# Shaping a nanobody against a DUF6894 protein

The surface this nanobody covers on the DUF6894 domain-containing protein from Devosia oryzisoli is made of strands, their adjoining loops and one face of a helix. It mixes hydrophobic side chains with serines and acidic residues.

Target sequence: MHCAAGTGKHAKMPTFYFSIHQADGSISDDLIGSDFGSAQQARDQATQALSEMAMDIRPERGVTRIEIRVRDATGREIARRSAQFDAEDFEVE

Starting nanobody: QVQLVETGGGLVQPGGSLKLSCAASGSGRSLLEMGWYRQAPGKQRELVASMLGPIILDSEDSVKGRFTISRDNAKNTVYLQMNSLKPEDTAVYYCNAVRSLSSTTDYWGQGTQVTVSS

Folding the sequences together gives this model.
């Protein structure tokens, strides 16, 4: 959610960038950014997004991982959120 | 391959509303990067709103508060709710999706016309 300029102590809302890394090696980068009132709000957004994506994972066998990374406007990474499913089937005798 | 189909365009009076839909079909994987662009006559195509997975990214200033992007229960369908439409919103609206694996591939829909006039 984008906030109007001038919130808080008259500072413009900071911009944060997300990337999503999936087990198949894909990386989806956010080149646009989102404004949040604080770094914590951006971190909370990553947690919410990870939870939503994790519900769609359909692991049959092996390890499946989704990771969301959050960077600030300087490019510094300020958070990672990850979900991992480990699935192993054993033969029925 | 991936095909994007926009629906929901049309003619509407100033102050009116429209909801655009973009359904992605094709080679099976969720398309995490999806968004809407528009192109008015004589202008360059511009970003309107986009999402990375469930994350809503910044929208163009001229549409903030009036347009809302969302995804439905299928990650491969994206919507644009357009409220308080103005004549300046008249354009062809295009759905865009990006898949990034070993290389980056952009997919574009054919566009849907939105016309705002009395």
């Amino acid at each position: 959610m984008h906030c109007a300029a001038g919130t808080g102590k008259h500072a413009k809302m900071p911009t944060f960038y997300f990337s999503i890394h999936q087990a198949d090696g894909s990386i989806s980068d956010d080149l646009i950014g989102s404004d949040f009132g604080s770094a914590q709000q951006a971190r909370d957004q990553a947690t919410q997004a990870l939870s939503e994506m994790a519900m769609d994972i359909r692991p049959e066998r092996g390890v499946t991982r989704i990771e969301i990374r959050v960077r600030d406007a300087t490019g510094r990474e300020i958070a990672r959120r990850s979900a991992q499913f480990d699935a192993e089937d054993f033969e029925v005798e | 391959q991936v095909q994007l189909v926009e629906t929901g365009g049309g003619l509407v009076q100033p102050g009116g509303s429209l909801k655009l839909s973009c359904a992605a079909s094709g080679s099976g994987r969720s398309l995490l990067e999806m968004g809407w662009y528009r192109q008015a006559p004589g202008k360059q195509r511009e970003l309107v709103a986009s999402m990375l997975g469930p994350i809503i990214l910044d929208s163009e200033d001229s549409v903030k508060g009036r347009f809302t992007i969302s995804r439905d229960n299928a990650k491969n369908t994206v919507y644009l709710q357009m409220n308080s439409l103005k004549p300046e919103d008249t354009a062809v609206y295009y759905c865009n999706a990006v898949r990034s694996l070993s290389s980056t591939t952009d997919y574009w829909g054919q566009g849907t016309q939105v016309t705002v006039s009395s």

Every structure and every shift in binding described here is computed, and none has been checked by experiment. Numbering runs sequentially along each chain, without an antibody scheme. Mutations are always in the binder, and each variant is built from, and compared with, the best design so far.

## 1. Positions 52 and 55

In CDR2, Leu52 rests on the target's Phe18, Ile20, Ser28 and Asp30, and Ile55 on its Phe18, Gln45 and Ala49. What follows from changing leucine 52 to methionine and isoleucine 55 to leucine?

Predicted affinity falls sharply, and no reliable pose emerges. Both replacements are hydrophobic, so shape may matter at one or both sites.

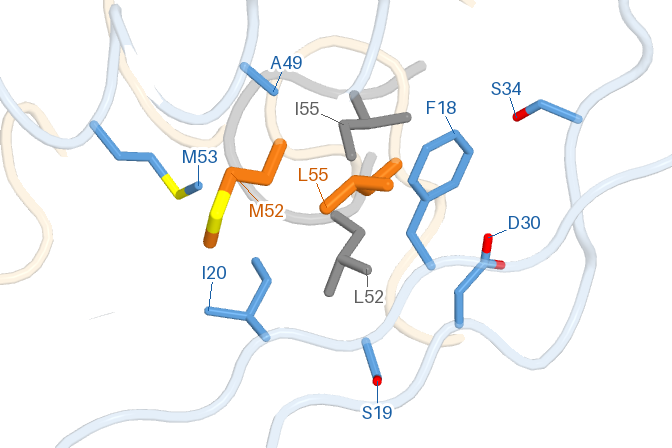
Leucine 52 to methionine and isoleucine 55 to leucine, with old side chains gray, new ones orange, and target residues such as Phe18, Ile20 and Ala49 blue. Dashes in these pictures mark polar contacts in a single prediction; the text follows the consensus of the predictions, so the two can differ.

## 2. Positions 52 and 101

Leu52 lies on the target's strands, and Leu101 in CDR3 touches target Ser26. How do leucine 52 to isoleucine and leucine 101 to valine fare?

This variant is predicted to bind more tightly, and both mutations are kept. Ile52 meets target Ile20, Ser28, Asp29 and Asp30, while Val101 stays on Ser26. Binder Leu32 also reaches target Gln22, and binder Asn73 hydrogen-bonds to target Asp56, suggesting a better overall seating.

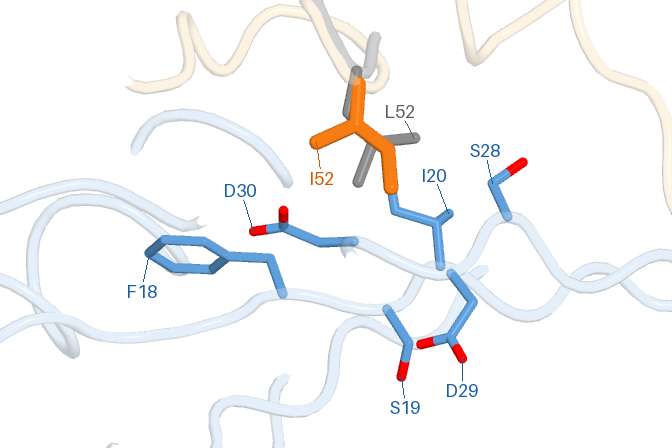
Leucine 52 to isoleucine beside target Phe18, Ile20, Ser28 and Asp30.

## 3. Positions 32 and 33

In CDR1, Leu32 contacts target Ile20, Gln22, Ser28 and Met53, and Glu33 leans on that same serine. What about leucine 32 to glutamine with glutamate 33 to leucine?

The modelled interaction gets stronger, so both carry forward. Gln32 holds on to target Ile20 and hydrogen-bonds to Gln22, while Leu33 only grazes target Ser28 and Asp29. Binder Ile52 gains target Phe18. The new bond may help, as may removing a negative charge near an acidic surface.

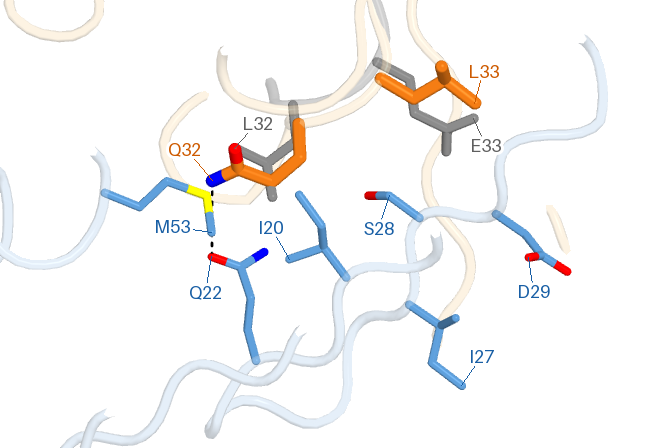
Leucine 32 to glutamine and glutamate 33 to leucine near target Ile20, Gln22, Ser28 and Asp29.

## 4. Positions 32 and 53

Binder Gln32 has its hydrogen bond to target Gln22, and binder Gly53 skims target Ile20 and Met53. What do glutamine 32 to lysine and glycine 53 to serine do?

They are predicted to be strongly deleterious, leaving the nanobody's placement uncertain. Lysine may be a poor substitute in that bond, or serine may crowd the loop.

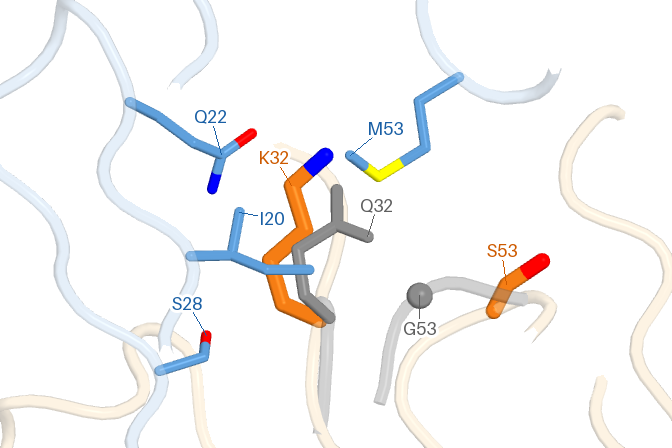
Glutamine 32 to lysine and glycine 53 to serine, overlaid on the earlier pose near target Ile20, Gln22 and Met53.

## 5. Position 50

Binder Ser50 makes faint contact with target Ile32. What happens on changing serine 50 to aspartate?

Predicted affinity is much lower, with no dependable pose. A carboxylate is probably unwelcome beside a hydrophobic residue in an already acidic loop.

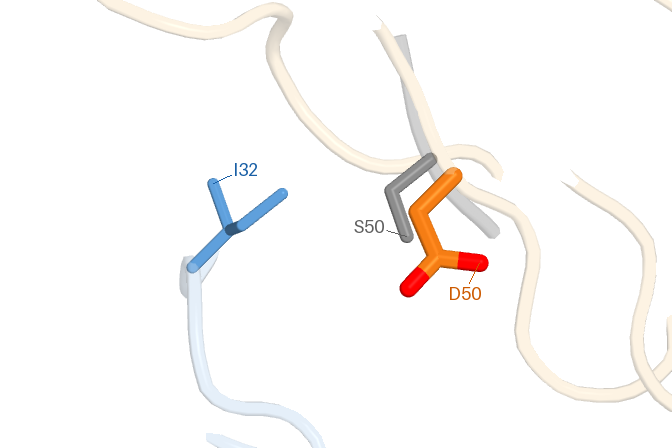
Serine 50 to aspartate beside target Ile32.

## 6. Position 54

Binder Pro54 sits against Ala49, Glu52 and Met53 of the target's helix. How does proline 54 to valine compare?

The variant is predicted to bind far more weakly and cannot be placed with confidence. Proline's ring likely both fits the helix and holds the CDR2 turn in shape.

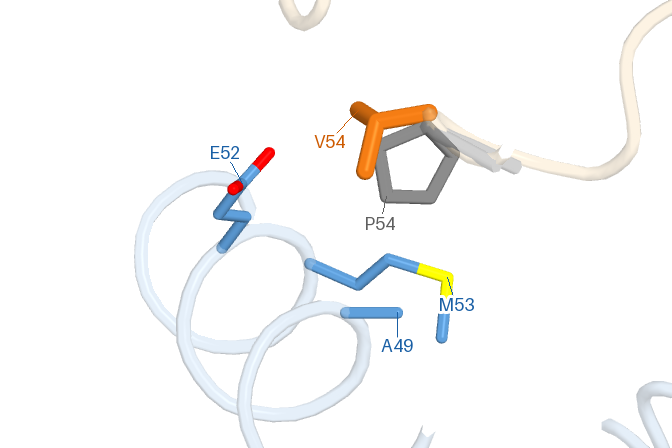
Proline 54 to valine, overlaid on the earlier pose against target Ala49, Glu52 and Met53.

## 7. Positions 52 and 100

Binder Ile52 covers target Phe18, Ser19, Ile20, Ser28 and Asp30, while binder Ser100 pairs backbones with target Ile27. Where do isoleucine 52 to valine and serine 100 to glutamate lead?

The modelled interaction gets much weaker, and no convincing complex forms. Valine may underfill its site, or the target's acids may repel glutamate.

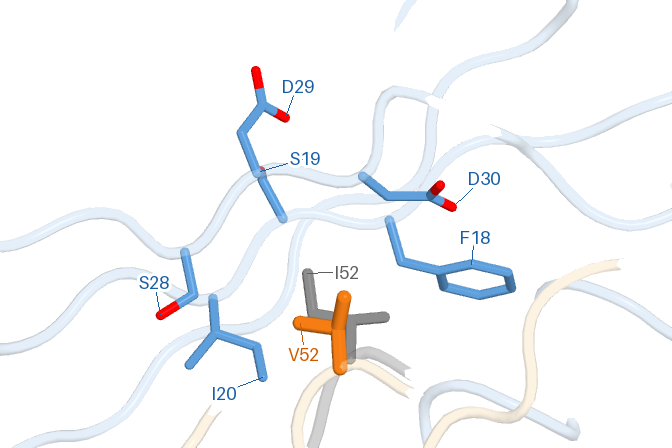
Isoleucine 52 to valine among target Phe18, Ile20, Ser28 and Asp30.

## 8. Positions 32 and 57

Binder Gln32 touches target Ile20 and Gln22, and binder Leu57 lies against target Asp30 and Ile32. What of glutamine 32 to lysine with leucine 57 to isoleucine?

Predicted affinity decreases steeply, without a trustworthy pose. Lys32 has now appeared in two large losses, which casts suspicion on it, though neither isolates it.

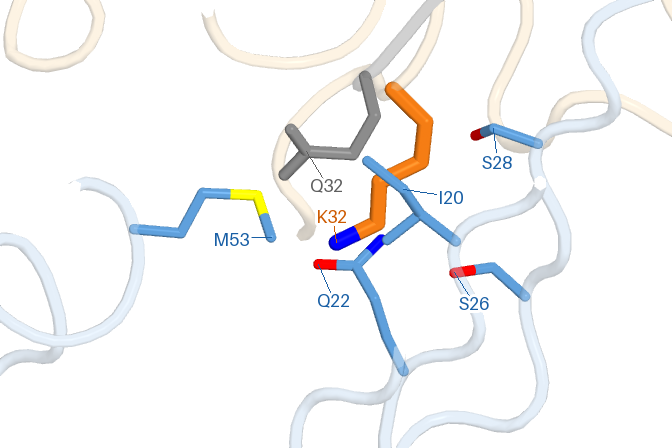
Glutamine 32 to lysine, overlaid on the earlier pose near target Ile20 and Gln22.

## 9. Position 101

Binder Val101 rests on target Ser26. What is the effect of valine 101 to glycine?

The mutation is predicted to be neutral, and valine stays. Glycine merely brushes target Gly25 and Ile27, so the lost contact seems to contribute little.

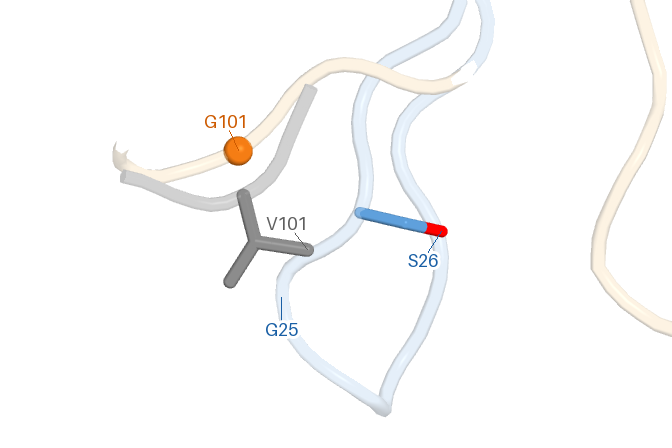
Valine 101 to glycine beside target Gly25 and Ser26.

## 10. Position 100

Binder Ser100 shares a backbone hydrogen bond with target Ile27. Does serine 100 to threonine make a difference?

Predicted affinity increases, and this becomes the best design so far. Thr100 keeps the bond and also nestles against Ile27, plausibly through its extra methyl group. The salt bridge from binder Arg29 to target Asp24, present at the start, reappears.

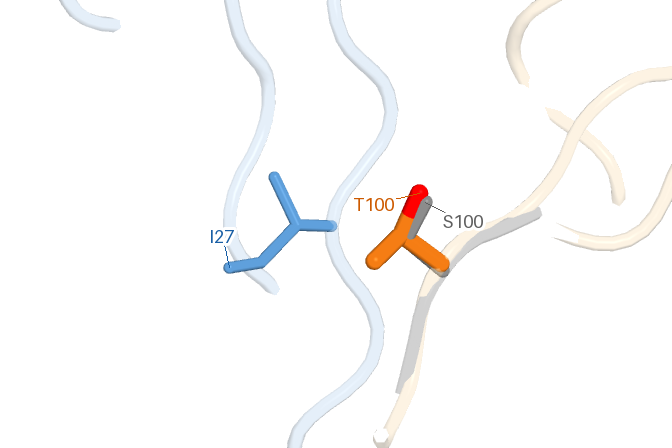
Serine 100 to threonine beside target Ile27.

## 11. Positions 57 and 58

Binder Leu57 touches target Asp30 and Ile32. Its neighbour Asp58 pairs backbones with target Gly33, contacts Ser34 and sits near the like charge of Asp35. How do leucine 57 to isoleucine and aspartate 58 to glycine turn out?

Binding is predicted to be far weaker, and the pose is unresolved. Glycine may loosen the paired backbone, or isoleucine may fit poorly.

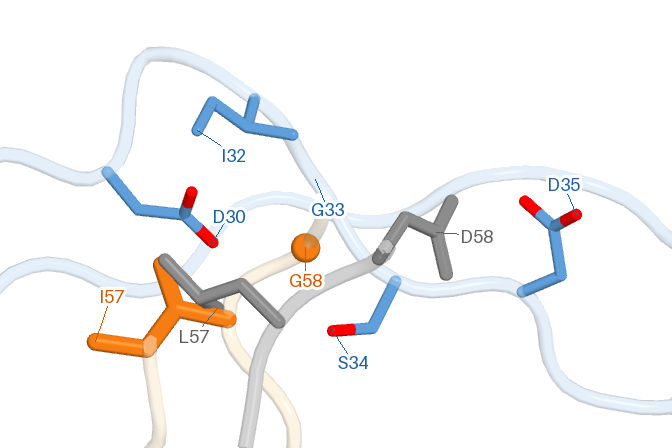
Leucine 57 to isoleucine and aspartate 58 to glycine along target Asp30, Ile32, Gly33 and Asp35.

## 12. Positions 56 and 100

The backbone of binder Ile56 hydrogen-bonds to target Ser34, and binder Thr100 lies on target Ile27. What results from isoleucine 56 to lysine with threonine 100 to serine?

The pair is predicted to be strongly deleterious. Lys56 keeps the backbone bond, but Ser100 scarcely reaches target Ser26 and Ile27, and binder Arg29 loses its salt bridge. Giving up threonine likely explains part of the loss, and lysine may add to it.

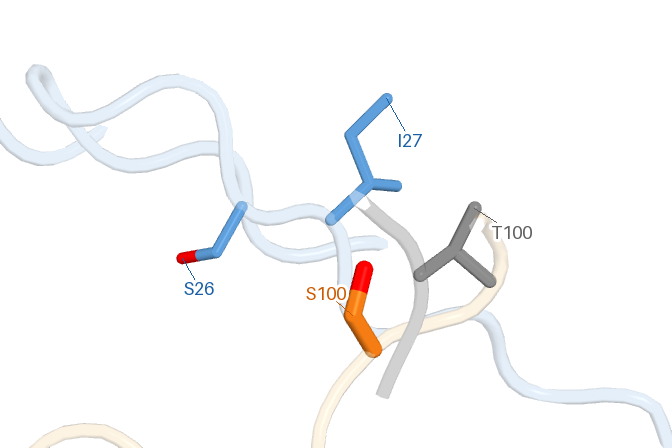
Threonine 100 to serine beside target Ser26 and Ile27.

## 13. Positions 30 and 56

Binder Ser30 just reaches target Gln22, and binder Ile56 has its backbone bond to target Ser34. What changes with serine 30 to leucine and isoleucine 56 to leucine?

Predicted affinity is about the same, so neither is kept. Leu30 finds no steady partner, and Leu56 preserves the bond. Binder Arg99 replaces Arg29 in bridging to target Asp24, while binder Gln32 loses its hydrogen bond, suggesting some tolerance among these polar contacts.

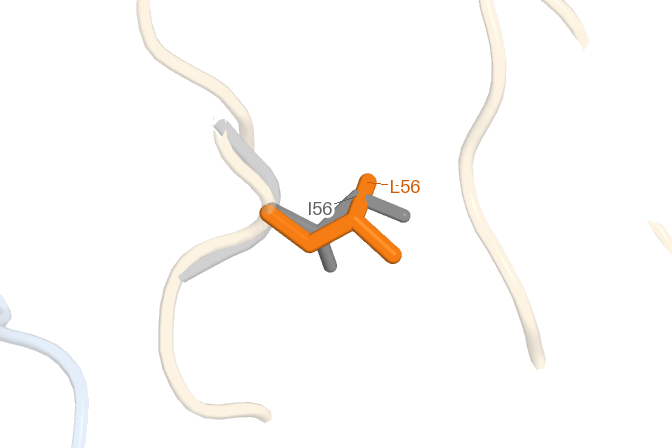
Isoleucine 56 to leucine, with no target residue near enough to draw.

## 14. Positions 50 and 98

Binder Ser50 and Val98 lightly touch target Ile32 and Ser28, respectively. What comes of serine 50 to isoleucine and valine 98 to tyrosine?

The modelled interaction weakens greatly, with no credible pose. One or both positions may lack room for a larger side chain.

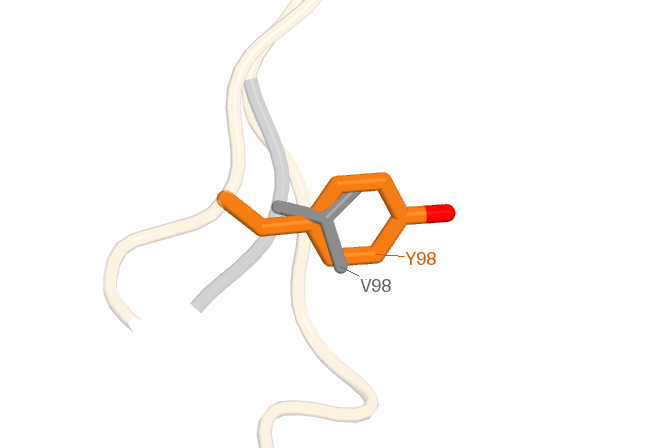
Valine 98 to tyrosine, overlaid on the earlier pose, with no target residue close enough to show.

## 15. Positions 58 and 98

Binder Asp58 lies along target Gly33 and Ser34, close to Asp35, and binder Val98 grazes target Ser28. How about aspartate 58 to threonine with valine 98 to isoleucine?

Predicted affinity is lower. Thr58 keeps the backbone pairing and adds a hydrogen bond to the backbone of target Gly33, while Ile98 still only skims Ser28. Lost packing against target Gly33 and Ser34 might outweigh the relief of charge repulsion, but the contacts give no clear explanation.

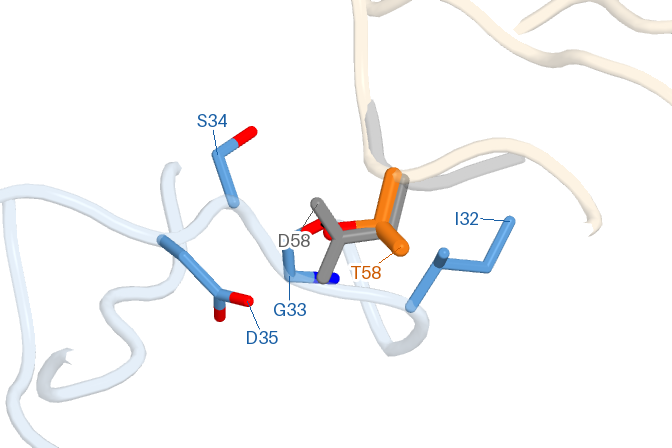
Aspartate 58 to threonine beside target Gly33, Ser34 and Asp35.

## 16. Positions 55 and 57

Binder Ile55 sits among target Phe18, Gln45 and Ala49, and binder Leu57 against target Asp30 and Ile32. What do isoleucine 55 to tyrosine and leucine 57 to valine bring?

The variant is predicted to bind much more weakly, and its position on the target is unclear. Tyrosine may be too bulky beside the helix, or valine's branching may suit the loop poorly.

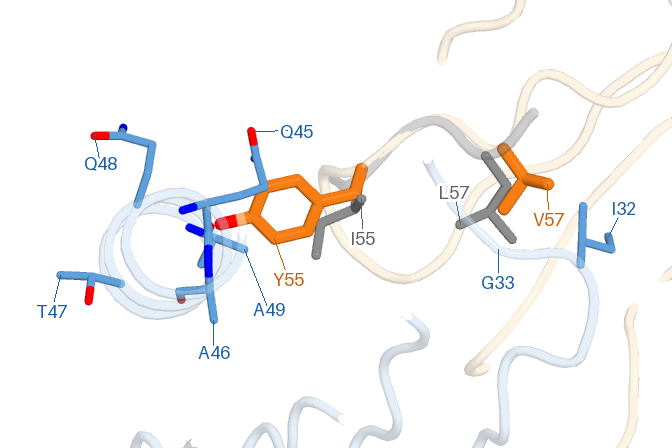
Isoleucine 55 to tyrosine and leucine 57 to valine, overlaid on the earlier pose near target Ile32, Gln45 and Ala49.

## 17. Positions 32 and 33

Binder Gln32 contacts target Ile20, Gln22 and Met53, while binder Leu33 brushes target Ser28 and Asp29. How do glutamine 32 to glutamate and leucine 33 to histidine compare?

Predicted affinity drops a long way. Glu32 retains only target Met53, although His33 hydrogen-bonds to the backbone of target Asp29. Binder Arg99 and Val101 both leave target Ser26. Added negative charge may unsettle the loops on this acidic surface.

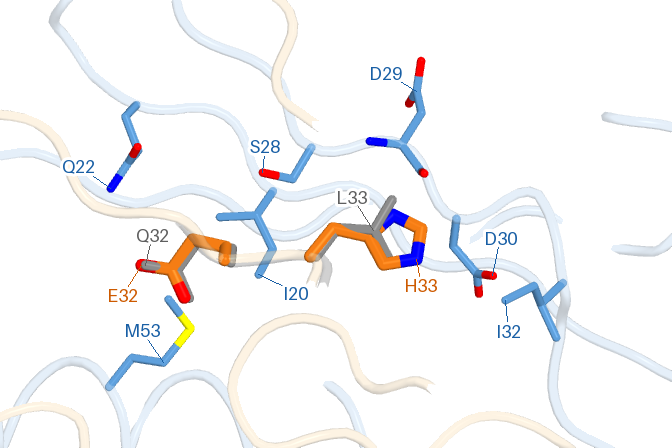
Glutamine 32 to glutamate and leucine 33 to histidine near target Ile20, Gln22, Asp29 and Met53.

## 18. Position 30

Binder Ser30 is in marginal contact with target Gln22. What does serine 30 to aspartate do?

It is predicted to be neutral and is not adopted. The new aspartate sits near target Asp24, and binder Arg29 loses its salt bridge there, so that bridge appears dispensable.

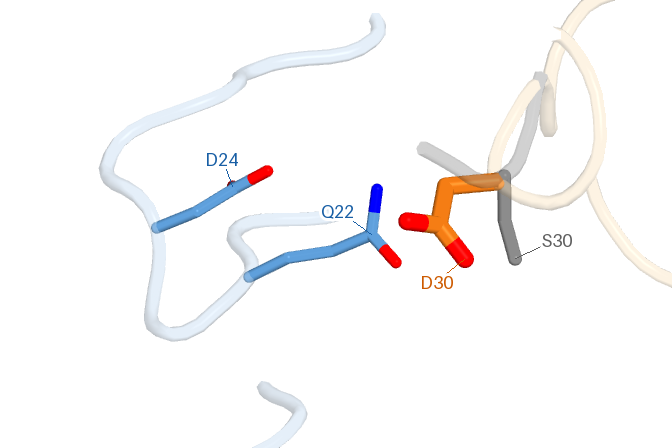
Serine 30 to aspartate near target Gln22 and Asp24.

## What the predictions favor

The best design overall is variant 10: QVQLVETGGGLVQPGGSLKLSCAASGSGRSLQLMGWYRQAPGKQRELVASMIGPIILDSEDSVKGRFTISRDNAKNTVYLQMNSLKPEDTAVYYCNAVRTVSSTTDYWGQGTQVTVSS

It carries leucine 32 to glutamine, glutamate 33 to leucine, leucine 52 to isoleucine, serine 100 to threonine and leucine 101 to valine. Its predicted affinity is far higher than that of the starting nanobody, though confidence in the modelled interface is only moderate.

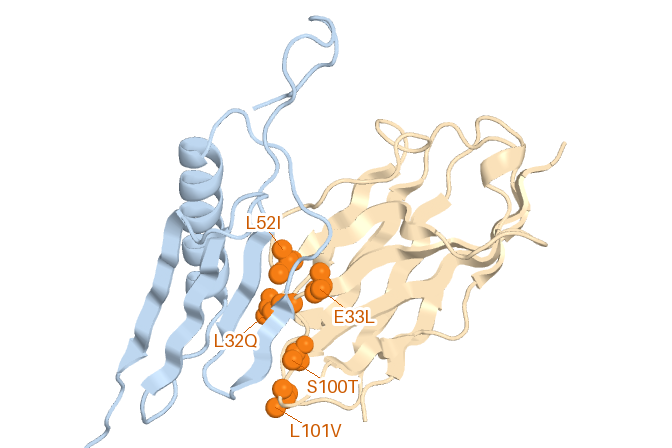
The final complex, with the target pale blue, the binder pale orange and the mutated side chains as orange spheres.

The predictions favor a closely fitted hydrophobic CDR2, with Ile52 on the target's strands, Pro54 and Ile55 against its helix, and Leu57 on its Ile32 loop. Backbone hydrogen bonds from binder positions 56, 58 and 100 flank this core. Threonine is preferred to serine at 100, the one gain traced to a single mutation. In CDR1, uncharged Gln32 and Leu33 are favored as a pair, while binder positions 30 and 101 appear tolerant.

The clearest things to avoid in the binder are aspartate at 50 and valine in place of Pro54. Paired mutations also argue, less directly, against a charge at 32, glycine at 58, tyrosine at 55 or 98, and even modest reshaping of Ile52, Ile55 or Leu57.